Biochemist: A tyrosine sits on a helix in the middle of this site, on the ArnR1-like winged helix-turn-helix domain-containing protein from Sulfolobaceae. The binder is a nanobody, numbered sequentially rather than by an antibody scheme.

Target: MLSELKEKILSIINSYNRPVLFKDIKDQLNISTDALKRELNDLIKEGLIKKEKGRYALTEAGKKSLQR

Starting design: QVQLQESGGGLVAAGGSLRLSCAASGNTSNIPIVGWYRQAPGKERELVASIFGNGFTDYADSVKGRFTISRDNAKNTVYLAMASLKPEDTAVYYCAAKVLGPPEEDEDDGGASYYWGQGTQVTVSS

The two are predicted to dock like this:
Amino acid sequence: MLSELKEKILSIINSYNRPVLFKDIKDQLNISTDALKRELNDLIKEGLIKKEKGRYALTEAGKKSLQR
Amino acid sequence: QVQLQESGGGLVAAGGSLRLSCAASGNTSNIPIVGWYRQAPGKERELVASIFGNGFTDYADSVKGRFTISRDNAKNTVYLAMASLKPEDTAVYYCAAKVLGPPEEDEDDGGASYYWGQGTQVTVSS
């Protein structure tokens, strides 16, 4: 089960429709840098997002998780 | 360049409602997000609500359930409907448009630029 914060993070990344910087995600949230780092690391470990060359994007699993 | 003009602010009694407007002009292509922000005297500017190009919306916990952000694409205008207003909502409200730069693979500074309106005062009396 995906937490409300994780779903929000995935939705934000999805809404850009291209890989985005940490700051692009952080600017849309009212949480600390450390909290966002933890959530992003969790989402990477869960296979829902990937990080390439400093930018974050949804994996196919991440995109499917939002369709539920 | 994007120009933003806020309107709709004013003085309202607690429990009242207002609707703010943010009209955009200029090169309005490639704006993935429009946000409403507010700043009370002596405090930092805070994000209140966001609307994305795909229709996704999000709100600060303090306004969730009371404020609604919406968009009229034909008028290039984003609205913030504010209901059940409290004295704590008193602030200057700004709209901002996030404009994406080129999708450069290695360019951190090629990220987003923000364009801001001049602000509109909302005062909620007790």

Structural biologist: That is the target's Tyr16. All structures and outcomes here are computed, not measured, and real binding may differ.

Biochemist: Mutations are always in the binder, and the best design so far is the template. What does p.Asp58Gln in CDR2 do?

Structural biologist: It is predicted to improve binding. Aspartate forms a salt bridge with the target's Lys8; glutamine gives that up but still rests against Lys8 and hydrogen-bonds to the backbone of target Gln28. Its longer reach may explain the gain. This mutant becomes the template.

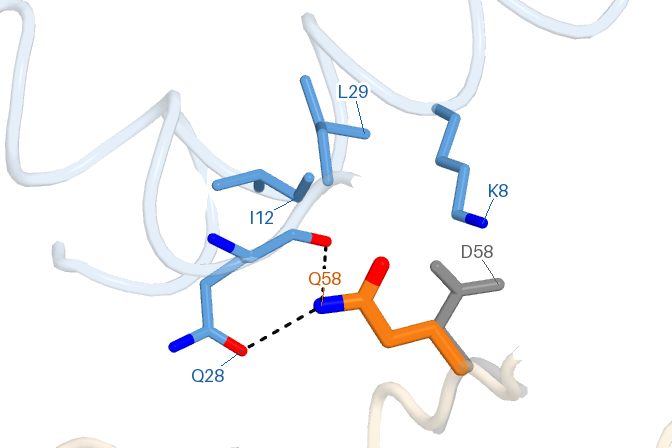
The p.Asp58Gln site near target Lys8 and Gln28, with the old side chain gray, the new one orange and target residues blue. Dashes in these pictures mark polar contacts in a single prediction; the text goes by what most predictions agree on, which may be fewer bonds.

Biochemist: And p.Phe56Pro in CDR2 with p.Gly101Glu in CDR3?

Structural biologist: Predicted binding is essentially unchanged, so the template stays. Phe56 covers target Ser11, Ile12 and Ser15, proline only Ser15. Position 101 keeps its backbone hydrogen bond to target Arg18. The binder's Asn54 loses Ser15, but new contacts from its Tyr37 and Gln58 may compensate.

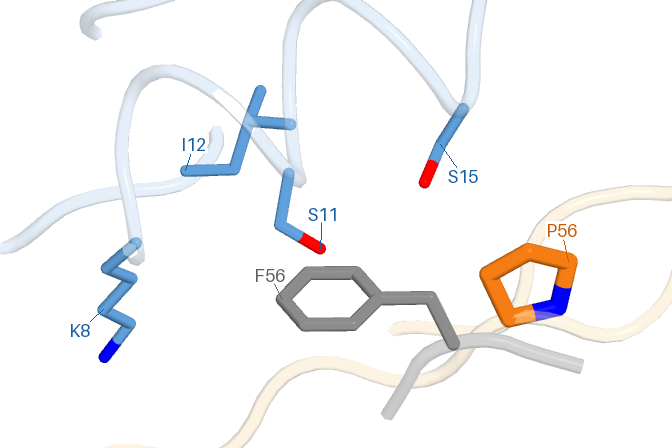
The p.Phe56Pro site beside target Ser11, Ile12 and Ser15.

Biochemist: What about p.Leu100Val in CDR3?

Structural biologist: Predicted binding is reduced. Leucine lies against target Tyr16 and Arg18. Shorter, branched valine may fit there less well, but the mutant has no reliable placement to inspect.

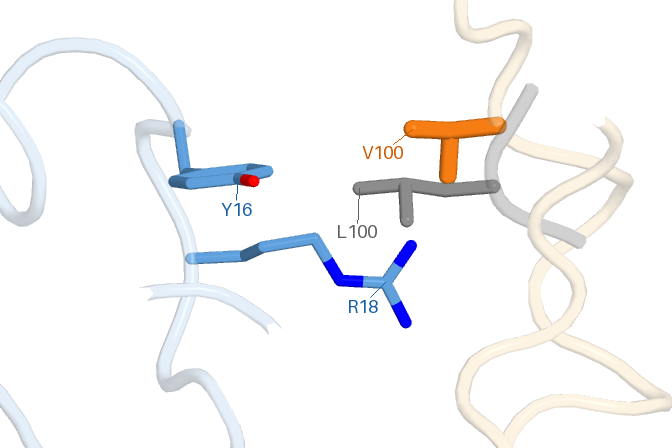
The p.Leu100Val site with target Tyr16 and Arg18.

Biochemist: Suppose CDR3 takes p.Lys98Val and p.Leu100Ala.

Structural biologist: The pair is predicted to impair binding. Valine still touches target Tyr16 but loses lysine's hydrogen bond to it and the salt bridge with target Asp24. Alanine keeps leucine's partners. The nanobody also shifts, breaking the bond from its Ser50 to target Gln28. Losing those polar links is a plausible cause, though neither mutation is isolated.

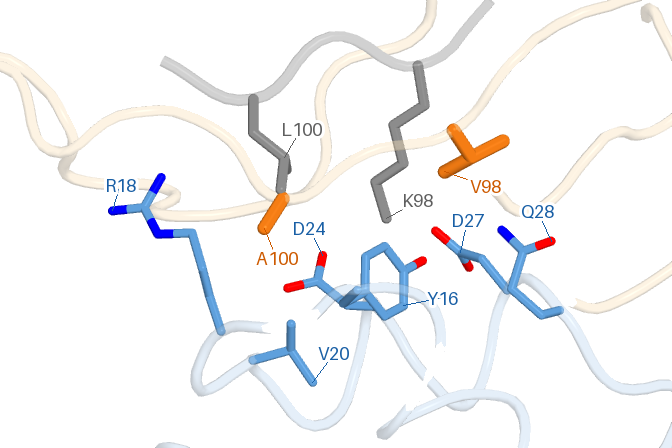
The p.Lys98Val and p.Leu100Ala sites near target Tyr16, Arg18 and Asp24.

Biochemist: How does p.Phe52Leu in CDR2 fare?

Structural biologist: Predicted binding is sharply reduced. Phe52 spans target Ile12, Ser15, Tyr16 and Gln28, and with leucine the model finds no convincing complex. Hydrophobicity alone seems insufficient; the broad, flat ring probably matters.

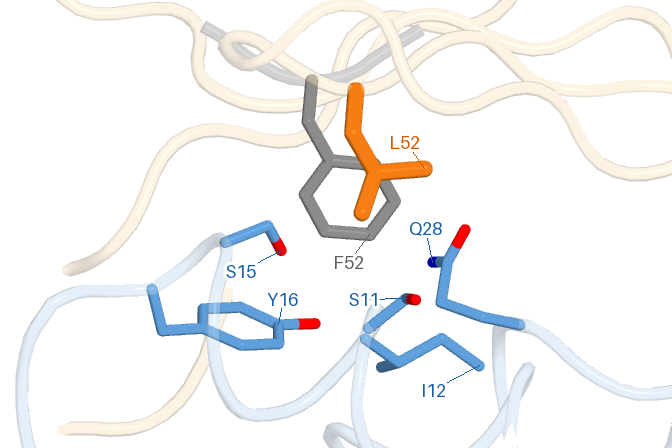
The p.Phe52Leu site among target Ile12, Ser15, Tyr16 and Gln28.

Biochemist: What of p.Phe52Gln together with p.Phe56Asn?

Structural biologist: They are predicted to impair binding severely. Both rings over target Ile12 and Ser15 give way to polar amides, and the docking becomes uncertain. Presumably amides cover that helix face poorly.

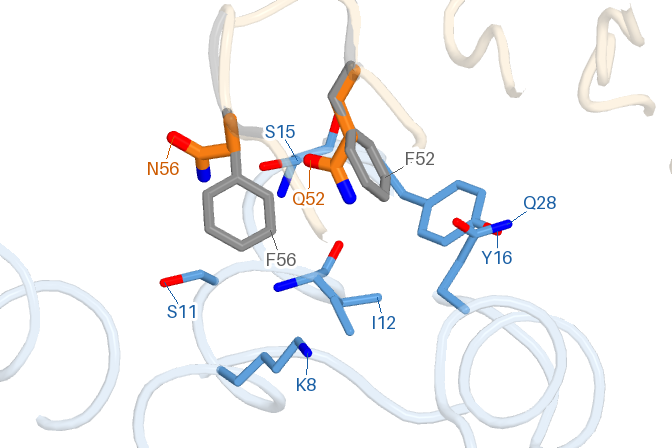
The p.Phe52Gln and p.Phe56Asn mutations laid onto the template's pose, near target Ser11, Ile12, Ser15 and Tyr16.

Biochemist: Over in CDR1, p.Pro32Arg?

Structural biologist: Predicted binding is improved, giving a new template. Proline rests on target Tyr16, whereas arginine hydrogen-bonds to its backbone. The binder's Tyr37 also gains a bond to the backbone of target Asp27, while its Gln58 leaves Lys8. The new bonds may outweigh having a positive charge close to target Arg18.

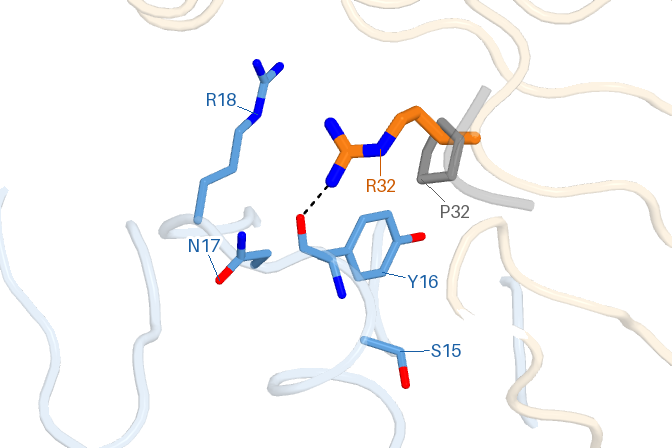
The p.Pro32Arg site beside target Tyr16 and Arg18.

Biochemist: What happens with p.Ser50Leu in CDR2?

Structural biologist: A large loss of binding is predicted. Serine hydrogen-bonds to target Gln28. Leucine's side chain cannot, and its bulk may crowd the spot, although no dependable structure emerges to show it.

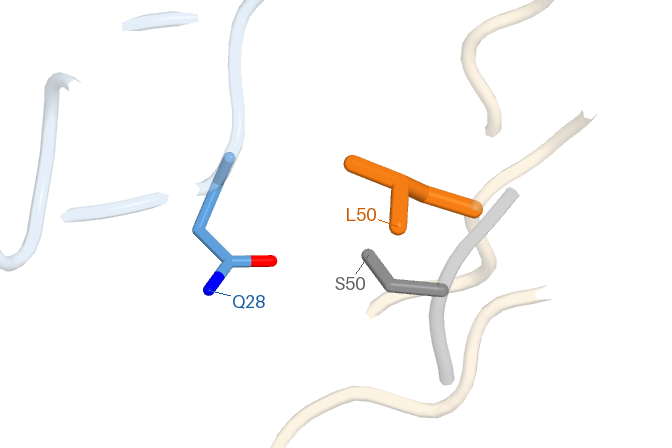
The p.Ser50Leu site facing target Gln28.

Biochemist: Take p.Arg32Trp with p.Pro103Glu in CDR3.

Structural biologist: Predicted binding stays about level, and the template stands. Tryptophan trades the bond to target Tyr16's backbone for contact with Tyr16 and Arg18, and removes the like charge. Glutamate lies against Arg18, which proline only grazes. Gains and losses may cancel.

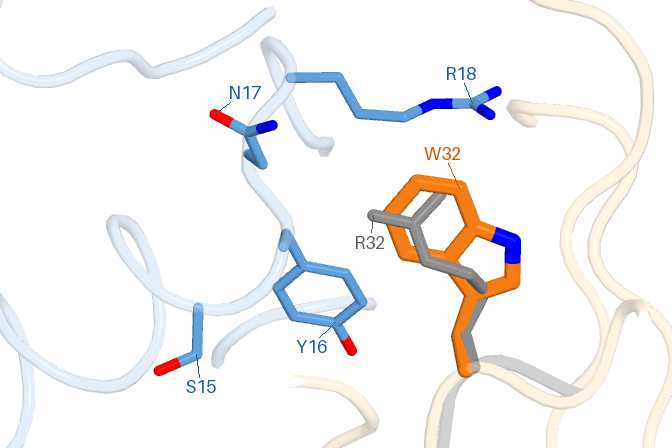
The p.Arg32Trp site with target Tyr16 and Arg18.

Biochemist: And p.Phe52Lys plus p.Leu100Asp?

Structural biologist: Predicted binding falls steeply. Charged groups replace hydrophobic side chains that both touch target Tyr16, and no credible arrangement results. Burying those charges is likely costly, though their shares cannot be separated.

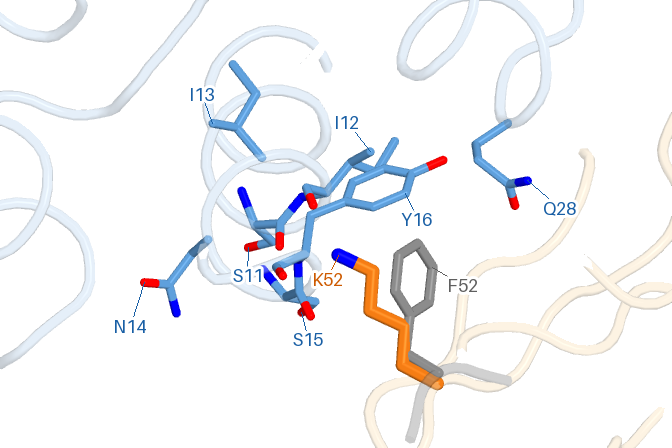
The p.Phe52Lys mutation laid onto the template's pose, near target Ile12, Ser15, Tyr16 and Gln28.

Biochemist: How about p.Phe56Arg with p.Leu100Ala?

Structural biologist: This mutant is predicted to impair binding greatly. It removes the ring over target Ser11, Ile12 and Ser15 and trims the side chain against Tyr16 and Arg18. The model cannot place it with confidence, perhaps because both patches weaken at once.

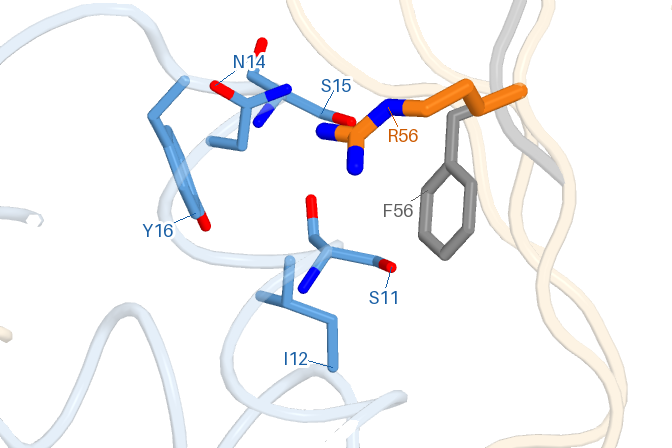
The p.Phe56Arg mutation laid onto the template's pose, by target Ser11, Ile12 and Ser15.

Biochemist: What do p.Lys98Glu and p.Gly101Ala do?

Structural biologist: Predicted binding is greatly reduced, with no trustworthy pose. Glutamate would put a negative charge by target Asp24, where lysine forms a salt bridge. Alanine might disturb the backbone bond to target Arg18, but position 101 accepts glutamate in an earlier mutant, so I suspect the charge reversal.

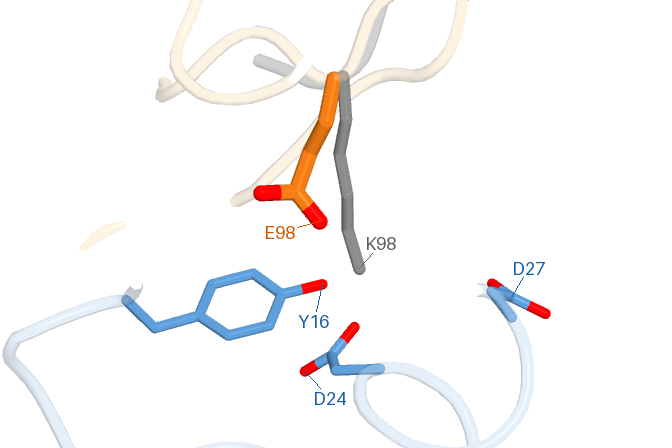
The p.Lys98Glu mutation laid onto the template's pose, near target Tyr16, Asp24 and Asp27.

Biochemist: And p.Ser50Arg?

Structural biologist: It is predicted to impair binding heavily. Arginine can donate hydrogen bonds, yet the model settles on no complex that replaces serine's link to target Gln28. Together with the leucine result, that suggests room for only a small residue.

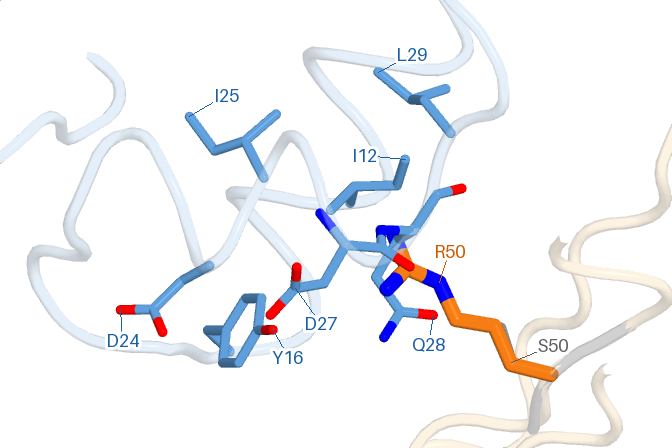
The p.Ser50Arg mutation laid onto the template's pose, near target Asp24, Asp27 and Gln28.

Biochemist: Consider p.Arg32Glu with p.Asp109Tyr in CDR3.

Structural biologist: Together they are predicted to improve binding, and both enter the template. Glutamate gives up the backbone bond but rests on target Tyr16 and forms a salt bridge with Arg18, turning likely repulsion into attraction. Asp109 only skims target Leu21; tyrosine lies against Arg18 and bonds through its backbone to target Arg55. Either mutation could drive the gain, which comes although the binder's Leu100 leaves Tyr16 and its Gly101 loses the bond to Arg18.

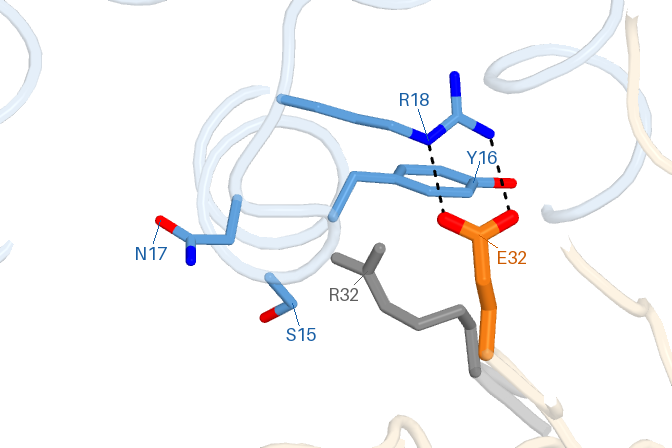
The p.Arg32Glu site beside target Tyr16 and Arg18.

Biochemist: What about p.Gln58Ser with p.Asp106Glu in CDR3?

Structural biologist: Predicted binding is improved, and this mutant becomes the template. Serine gives up glutamine's hydrogen bonds to target Gln28 and makes one to Lys8, while the binder's Tyr37 loses its bond to target Asp27. Position 106 has no lasting target contact either way. The contacts do not clearly explain the gain.

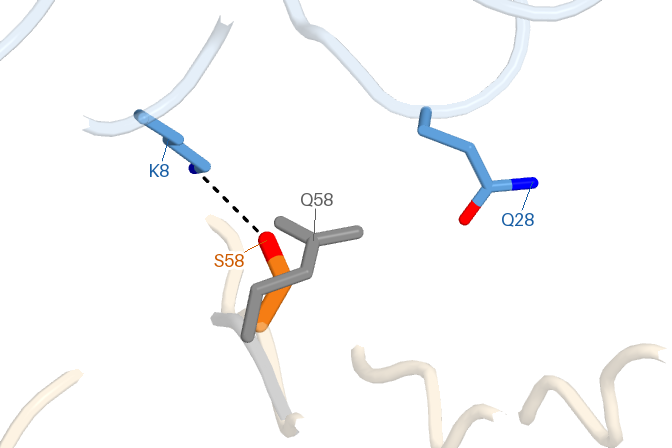
The p.Gln58Ser site with target Lys8 and Gln28.

Biochemist: And p.Ile33Leu in CDR1 with p.Leu100Asn?

Structural biologist: There is little change in predicted binding, so neither is kept. Leu33 retains target Tyr16 but loses Gln28, and Asn100 only brushes Arg18. Position 100 may matter less now that the template's leucine no longer reaches Tyr16.

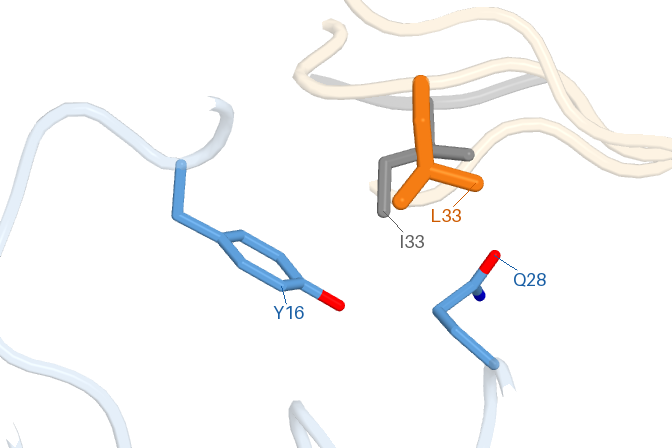
The p.Ile33Leu site with target Tyr16 and Gln28.

Biochemist: How do p.Phe56Ile and, in CDR3, p.Gly110Ile fare?

Structural biologist: Predicted binding is strongly reduced. Ile56 keeps target Ser15 but loses Ser11 and Ile12. The binder's Phe52 also loses Ile12, and its Asn54 bond moves to Ser15's backbone. Glycine at 110 faintly touches target Arg18 and Leu21, isoleucine only Leu21. Since the mutant with proline at 56 holds level, losing the ring may not be the whole cause; replacing a flexible glycine could contribute.

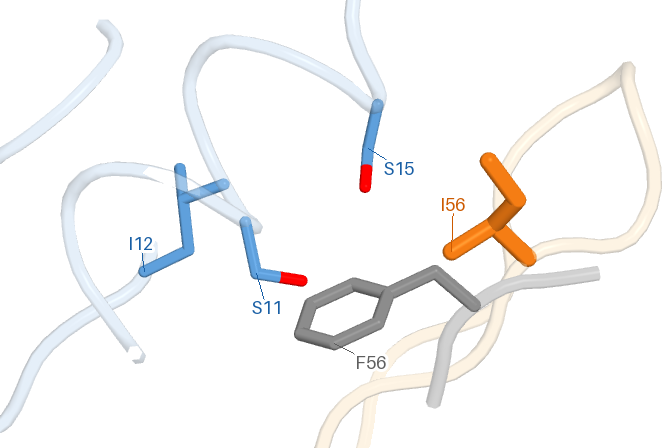
The p.Phe56Ile site beside target Ser11, Ile12 and Ser15.

Biochemist: Which design is best overall?

Structural biologist: The one carrying p.Pro32Glu, p.Asp58Ser, p.Asp106Glu and p.Asp109Tyr. Its predicted binding is greatly improved over the start, with a confidently modelled interface.

Final design: QVQLQESGGGLVAAGGSLRLSCAASGNTSNIEIVGWYRQAPGKERELVASIFGNGFTSYADSVKGRFTISRDNAKNTVYLAMASLKPEDTAVYYCAAKVLGPPEEEEDYGGASYYWGQGTQVTVSS

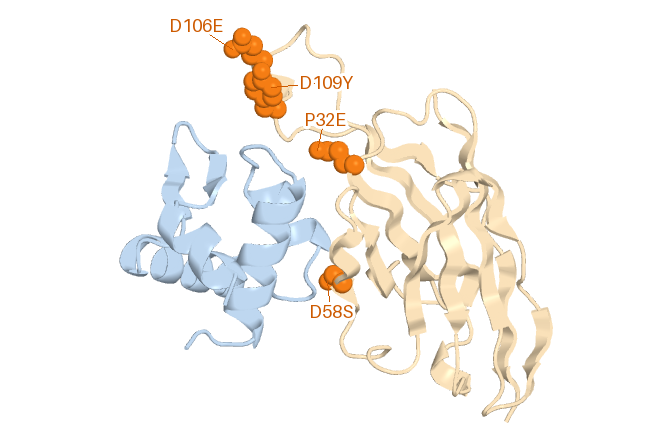
The final complex, with the target pale blue, the binder pale orange and side chains that differ from the start as orange spheres.

Biochemist: So what does this target want from a binder?

Structural biologist: The predictions favor an aromatic ring at binder position 52 across target Ile12, Ser15, Tyr16 and Gln28, with Phe56 covering the adjacent helix surface. They favor a small hydrogen-bonding serine at 50 for Gln28, and lysine at 98 for Tyr16 and Asp24.

Around that core, they favor a neutral polar residue at 58 near target Lys8, and glutamate at 32 facing Arg18, in combination with tyrosine at 109 by Arg55. Leucine is the safest choice at 100, though asparagine is tolerated in one setting.

They argue against bulk at 50 and against trading away the ring at 52. On the evidence of paired mutations, a hydrophobic or acidic replacement for Lys98 is also best avoided.